Target, polynucleotide kinase PNKP phosphatase domain-containing protein: MTTSTAVIVDVDGTLCDVTTALHHLTGPRRNFHAFHEATAQCPPNPHVLDWCHQRHAEGHTVIVVTARKYQHETLTVDWLDRHMPVPYVGPLMRGDFDDRNDNLVKRAILRIITGEMGYRVVAAIDDRPRVIALWRSLDIPTTVVYRHDWPASGENYDPTDIPGAST

Starting minibinder: MPATKEELRERSEAWRRYMDHIEENIFKIGRKFAKEKKGLDLSLAEAKKLMYSGEAAPEFVEFLKKQEIPSYTPRRRRR

Co-folded model of the target and the binder:
């Protein structure tokens, strides 16, 4: 009886089914502006909404943690307000000058969640292998969102993994 | 027991305060870089404006990697 509990949920590829926006990130000239704009129209993944609803019903605070940069906050909040079925903390987002890999950004966010915010994180849900590995290495049980149409290598999806692809 | 709306808002602000601390120190490092490497004596406001105007130069990125950002110390009284 000492600490409020929380769960961590990701946005792109987890809450948000970005399938229809992915074409902006394929090929030799990636258009991240168009990608983010297109995500405003992407549907949620119903199974992830159900997961969030169940975790909230179990008494956990739902915390939205995303590697999207803060400059996309308005778009992200508007999307969450239309689709998230439960109260949530966040979105807790990547700083505009923070170009570290997603897992390092999310590790910094976790430090604040467990420190100043005072939560014990009891579960997470994410689609990115490096983030899933991070959570599991910290003994956070992590549900994997698996998609067959999602690039497994990350070369066409995660710009930080491809030489010369970061913008 | 579920957190109140006020508690949720307060908790969201904790990350924002941390990010503000990090960004403020990055701008201070930008001033240091400008002085030490370019001979420019910028105000903090000038450094901030310059950093928002474009992508960081590779030389600055390497300089930044060698700097120590002060530990974040939250100063918050519970109301």
């Amino acid at each position: 009886m000492t600490t409020s509990t929380a769960v961590i949920v990701d946005v792109d590829g987890t809450l948000c089914d970005v399938t229809t926006a992915l074409h902006h990130l394929t090929g030799p000239r990636r258009n991240f502006h168009a990608f983010h704009e297109a995500t405003a129209q992407c549907p949620p993944n119903p199974h992830v909404l159900d997961w969030c609803h169940q975790r909230h019903a179990e008494g956990h605070t739902v915390i939205v943690v995303t590697a999207r940069k803060y400059q996309h906050e308005t778009l992200t909040v508007d999307w969450l307000d239309r689709h998230m079925p439960v109260p949530y903390v966040g979105p807790l987002m990547r700083g505009d000058f923070d170009d570290r890999n997603d897992n390092l950004v999310k590790r910094a966010i976790l430090r604040i969640i467990t420190g100043e915010m005072g939560y014990r994180v009891v579960a997470a849900i994410d689609d990115r292998p490096r983030v899933i590995a991070l959570w599991r290495s910290l003994d956070i049980p992590t549900t994997v969102v698996y998609r067959h149409d999602w690039p497994a290598s990350g070369e066409n999806y995660d710009p930080t993994d491809i030489p010369g692809a970061s913008t | 027991m579920p957190a109140t709306k006020e508690e949720l808002r307060e908790r969201s602000e904790a990350w924002r305060r941390y990010m503000d601390h990090i960004e403020e120190n990055i701008f201070k490092i930008g001033r240091k870089f400008a002085k030490e490497k370019k001979g420019l004596d910028l105000s903090l406001a000038e450094a901030k404006k310059l950093m928002y105007s474009g992508e960081a130069a590779p030389e600055f990125v390497e300089f930044l990697k060698k700097q120590e950002i002060p530990s974040y110390t939250p100063r918050r009284r519970r109301r």

All structures and binding effects described here were predicted computationally, and none was measured in an experiment.

## Mutant 1: S12Y and R16N

The S12Y/R16N mutant was flagged for a large drop in predicted affinity. In the starting binder's first helix, S12 hydrogen-bonded to the backbone of target G90, while R16 lay against target Y70 and hydrogen-bonded to it. The mutant could not be placed reliably on the target, so loss of these bonds was only a possible cause.

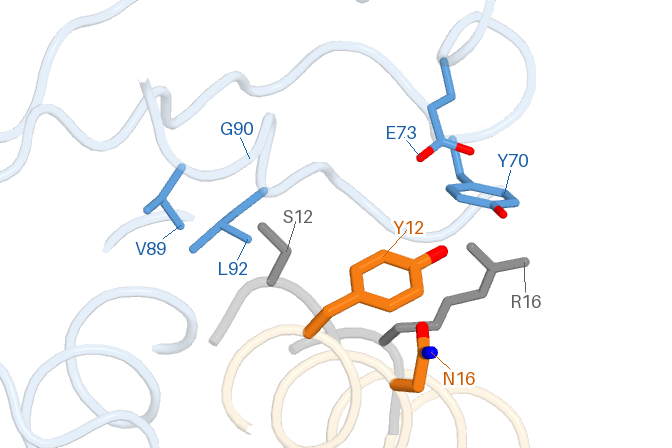
S12Y and R16N near target Y70, E73 and G90, with old side chains in gray, new ones in orange and target residues in blue. Dashes in these pictures mark polar contacts in a single prediction; some don't hold up in repeat predictions, and the text doesn't count them.

## Mutant 2: S12G and Y52W

When the binder carried S12G and Y52W, its predicted affinity fell below that of the starting design, which remained the incumbent. Glycine removed the serine hydroxyl near target G90, and tryptophan enlarged a second-helix ring that had rested on target F97. The binding mode was uncertain, and the two effects could not be separated.

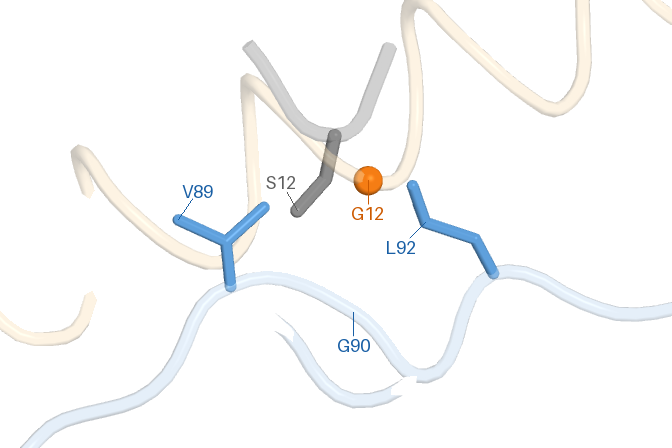
S12G beside target V89, G90 and L92.

## Mutant 3: E23Y and R76H

Introducing E23Y and R76H gave a steep decline in modelled binding. Binder E23 had touched target F97, whereas R76, in the binder's tail, had no stable partner. A tyrosine might have crowded the F97 site, but no dependable complex was available to check this.

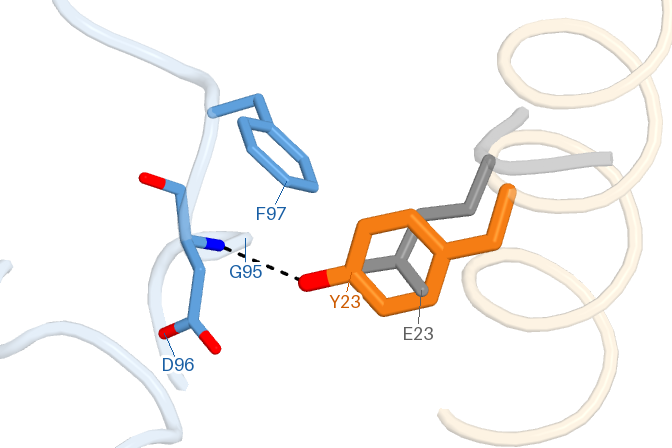
E23Y beside target G95, D96 and F97.

## Mutant 4: P74G

Following P74G, the binder was predicted to bind far less tightly. Its tail residue P74 had sat against target E116. Proline restricts the backbone and glycine frees it, so the mutation may have both removed a contact and loosened the tail, although the mutant's placement was unresolved.

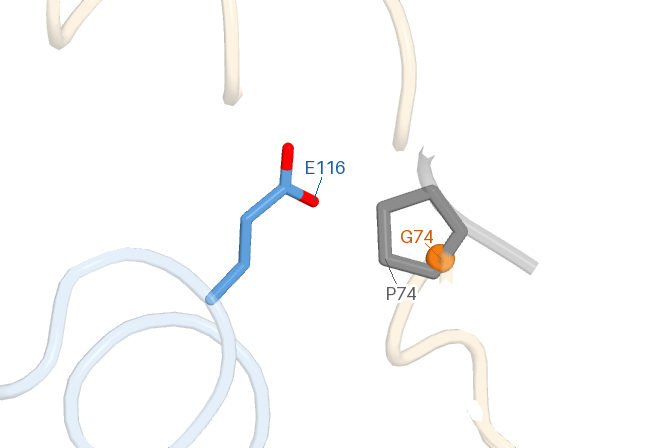
P74G beside target E116.

## Mutant 5: M19Y and R76H

Given M19Y and R76H, the binder was expected to bind worse. Binder M19 had only grazed target G95, and binder R76 had no lasting contact. These sparse contacts did not explain the decline, and the mutant's position on the target was unclear.

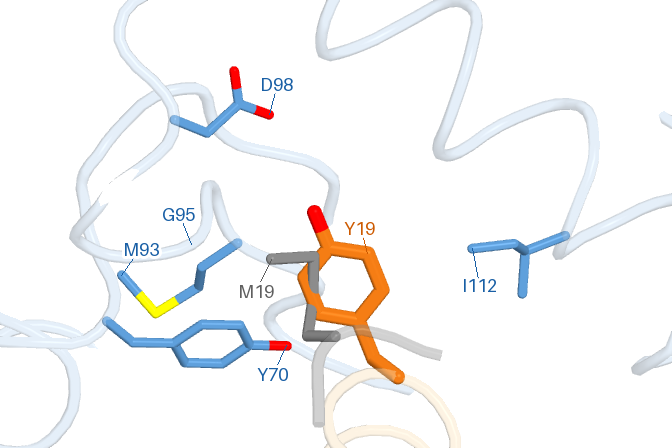
M19Y among target Y70, M93, G95 and I112.

## Mutant 6: S12F and Y52W

For S12F with Y52W, the affinity prediction was sharply down. Phenylalanine could not replace the serine hydroxyl as a partner for the target G90 backbone, and tryptophan may have fitted poorly against target F97. Without a trustworthy complex, both explanations remained inferences.

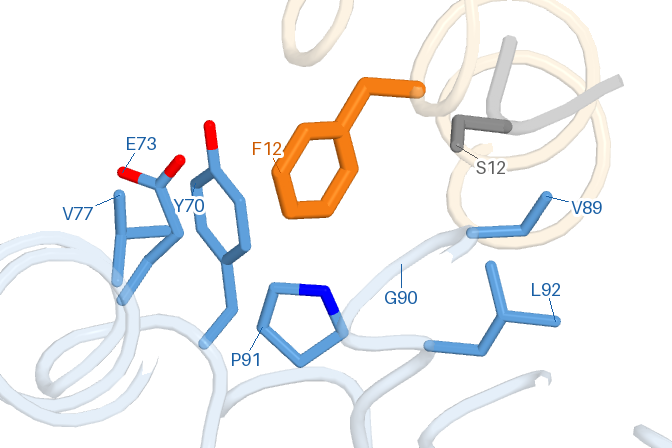
S12F near target V89, G90, P91 and L92.

## Mutant 7: R75F

When the binder carried R75F, its predicted affinity rose greatly. R75 had made no steady contact, but F75 settled against I112, E116 and M117 on a target helix. The ring probably helped by covering nonpolar surface that suited a charged arginine poorly.

The binder also shifted. Its S12 closed against target G90, and its D20 and the backbone of its R16 formed hydrogen bonds to target Y70. Binder A14 left target E116 and M117, and binder W15 lost its bond to the target M93 backbone. This mutant became the incumbent.

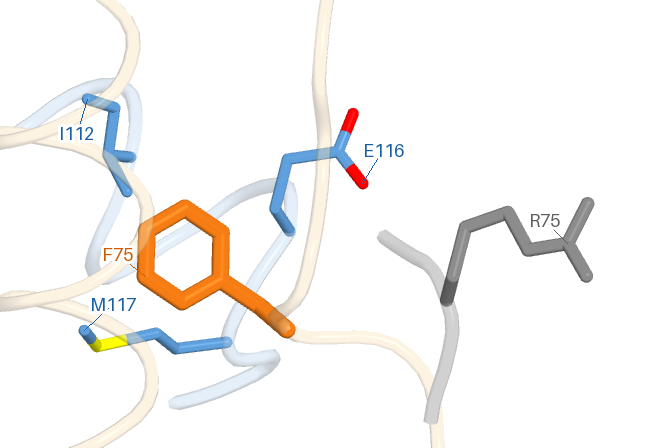
R75F with target I112, E116 and M117, the old binder superimposed on the new pose.

## Mutant 8: D20E and Y52A

Introducing D20E and Y52A produced a large decline in computed binding. In the incumbent, Y52 hydrogen-bonded to target D96 and lay against D96 and F97, whereas alanine held no stable contact. The longer E20 merely brushed target Y70, which lost its hydrogen bonds to binder position 20 and the R16 backbone. Either site could have accounted for the result.

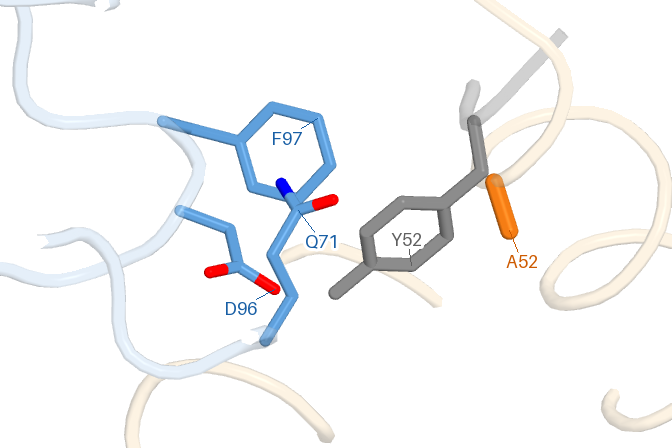
Y52A near target Q71, D96 and F97.

## Mutant 9: Y52L and F75N

Following Y52L and F75N, modelled binding was far weaker than the incumbent's, and no reliable arrangement emerged. Leucine lacked the hydroxyl for bonding to target D96, and the small, polar asparagine was presumably a poor substitute for a ring against target I112 and M117.

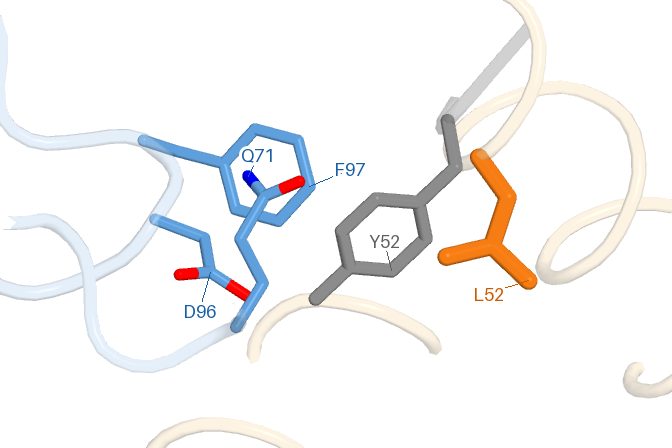
Y52L near target Q71, D96 and F97, the mutant superimposed on the earlier design's pose.

## Mutant 10: E23L and A57R

Given E23L and A57R, the binder was predicted to bind better. Its E23 had hydrogen-bonded to the backbone of target D96, but also held a negative charge close to that acidic residue. Leucine gave up the bond, removed the like charge and nestled against target Y70, D96 and F97.

In the binder's third helix, where A57 had no steady partner, R57 reached target F97 and formed a salt bridge with D99, despite lying near the target's positive K69. Either mutation may have improved the match to this acidic loop, and both were carried forward.

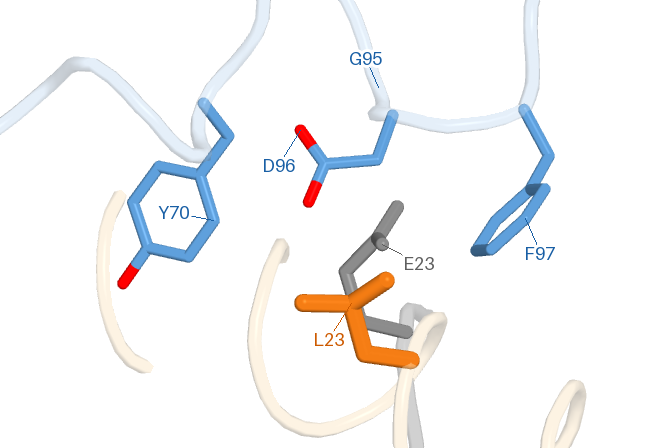
E23L among target Y70, G95, D96 and F97.

## Mutant 11: L23H and R76M

For L23H with R76M, the affinity prediction was essentially flat. Binder H23 kept leucine's partners, added target G95 and hydrogen-bonded to the target D96 backbone. Binder M76 lost the contact that R76 by then made with target E116. The effects may have been small or offsetting, and the incumbent was retained.

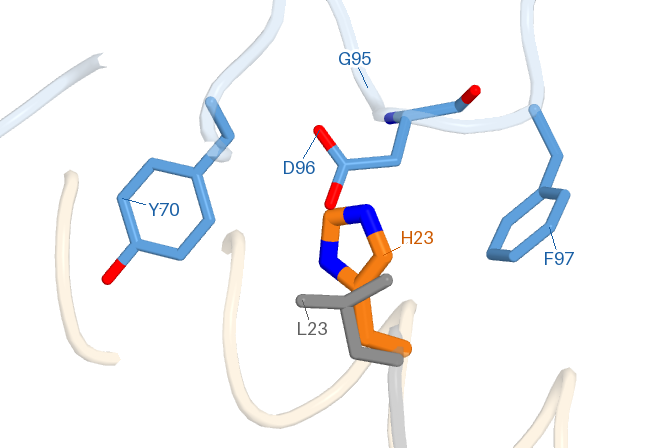
L23H among target Y70, G95, D96 and F97.

## Mutant 12: S12Y and R16H

When the binder carried S12Y and R16H, its computed affinity fell. Y12 lay over target G90 and P91 and hydrogen-bonded to target E73 instead of the G90 backbone. H16 touched target Y70 and E73, but replaced arginine's salt bridge to E73 with a hydrogen bond and lost the backbone bond to Y70.

Binder D20 also stopped resting against target Y70. New contacts from binder A3 to target T61 and from binder W15 to target M93 apparently did not compensate.

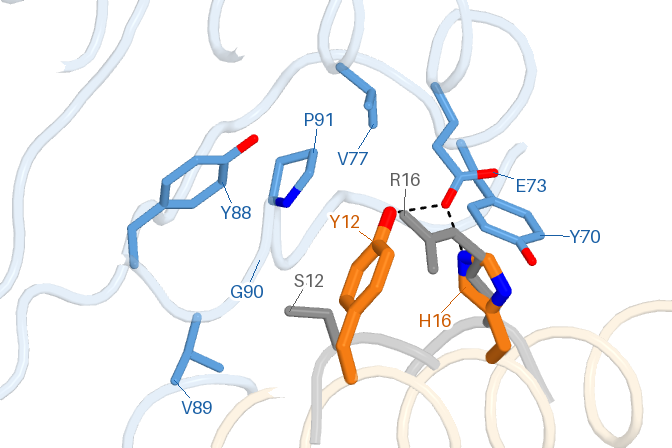
S12Y and R16H near target Y70, E73, G90 and P91.

## Mutant 13: M51I and R57Y

Introducing M51I and R57Y gave no clear shift in predicted binding, and the incumbent stayed. Binder I51 touched target F97 as methionine had, although binder F27 lost contact with that ring. Y57 also left F97, traded the salt bridge with target D99 for a hydrogen bond and reached target I162. Removing the like charge near target K69 may have helped balance the losses.

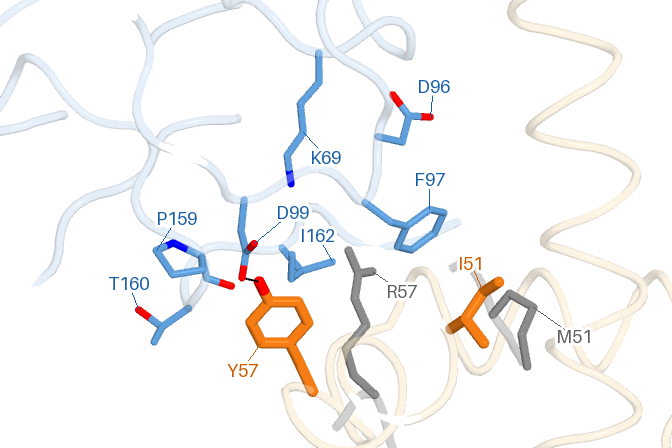
R57Y and M51I near target K69, F97, D99 and I162.

## Mutant 14: L8A and M51I

Following L8A and M51I, the binder was expected to bind more tightly, and this mutant became the incumbent. A8 kept leucine's contacts with target Y88 and V89 but not P87. Nearby, binder P2 met target H56, and binder A3 lay against target T61 and hydrogen-bonded to it through its own backbone.

I51 stayed on target F97, while binder L23 and F27 lost that contact and binder R16 lost its backbone bond to target Y70. The smaller alanine may have let the binder's N-terminus approach the target, but neither mutation was tested alone.

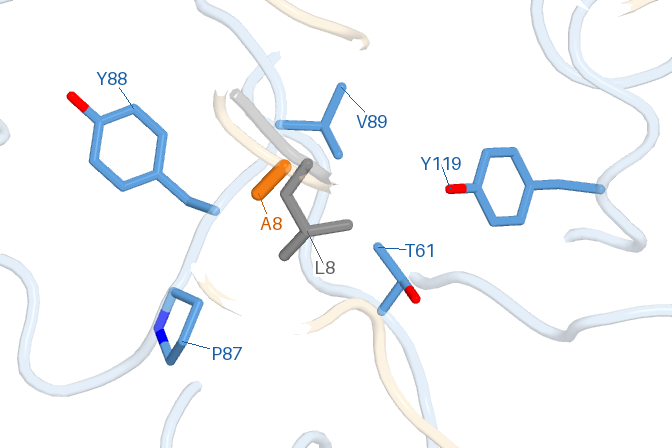
L8A near target T61, P87, Y88 and V89.

## Mutant 15: K5V

Given K5V, the binder was predicted to bind much as before, and the mutation was not kept. Lysine and valine both leaned on target P87, suggesting that this contact did not require a charge. Binder R16 lost its close packing with target E73 at no evident cost.

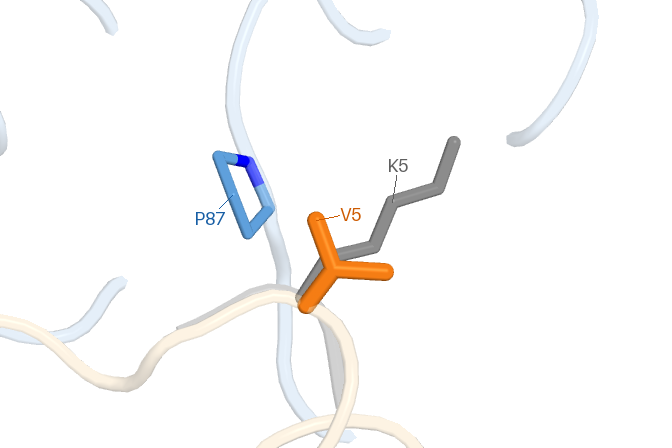
K5V beside target P87.

## Mutant 16: I51M and F60D

The I51M/F60D mutant was flagged for a large fall in predicted affinity. Binder F60 had pressed against target F97, whereas D60 made no stable contact. M51 still touched F97, binder L23 and F27 returned to it, and the binder R16 backbone regained its bond to target Y70.

However, binder R11 and R57 lost their hydrogen bonds to the backbones of target M117 and D96, respectively, and R57 no longer lay near target K69. Replacing a ring with a charge beside F97 was the likelier cause, though it was not isolated. Neither mutation was kept.

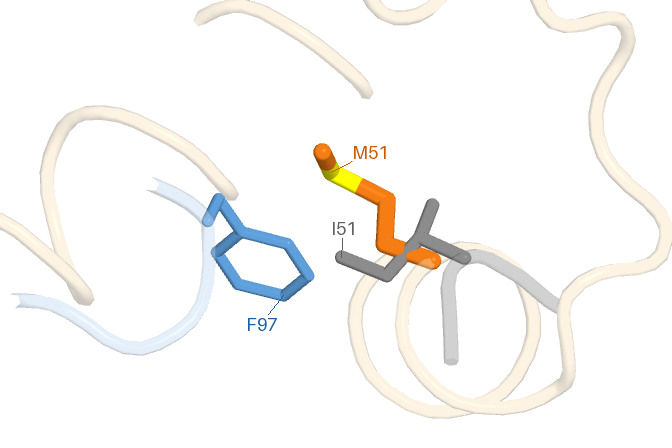
I51M beside target F97.

## Best design and target preferences

Mutant 14 ranked best overall. It carried L8A, E23L, M51I, A57R and R75F, had a confidently modelled interface and was predicted to bind far better than the starting design.

Final sequence: MPATKEEARERSEAWRRYMDHILENIFKIGRKFAKEKKGLDLSLAEAKKLIYSGEARPEFVEFLKKQEIPSYTPFRRRR

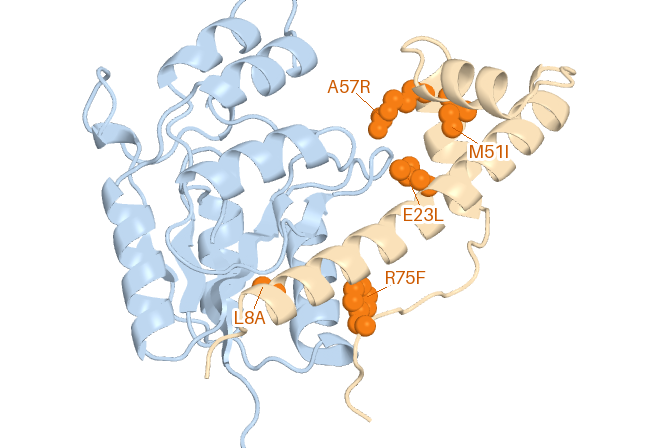
The final complex, with the target in pale blue, the binder in pale orange and side chains that differ from the start as orange spheres.

The predictions favored nonpolar coverage of two target patches. The helix bearing I112 and M117 was covered by binder W15, Y18 and F75, and phenylalanine at 75 was the only gain traced to a single mutation. Target F97 was surrounded by binder I26, I51, Y52, R57 and F60. Beside the target's acidic D96 and D99, the better designs had leucine or histidine at binder position 23, and arginine or tyrosine at 57 to bond with D99.

Along the binder's first helix, the predictions favored keeping S12 for the target G90 backbone, R16 for target E73 and D20 for target Y70. Alanine sufficed at binder position 8, and position 5 accepted lysine or valine. The predictions argued against glycine at 74 and, on evidence from paired mutations only, against glycine or aromatic rings at 12, tyrosine at 19 or 23, replacement of Y52, and small polar or charged residues in place of F60 or F75.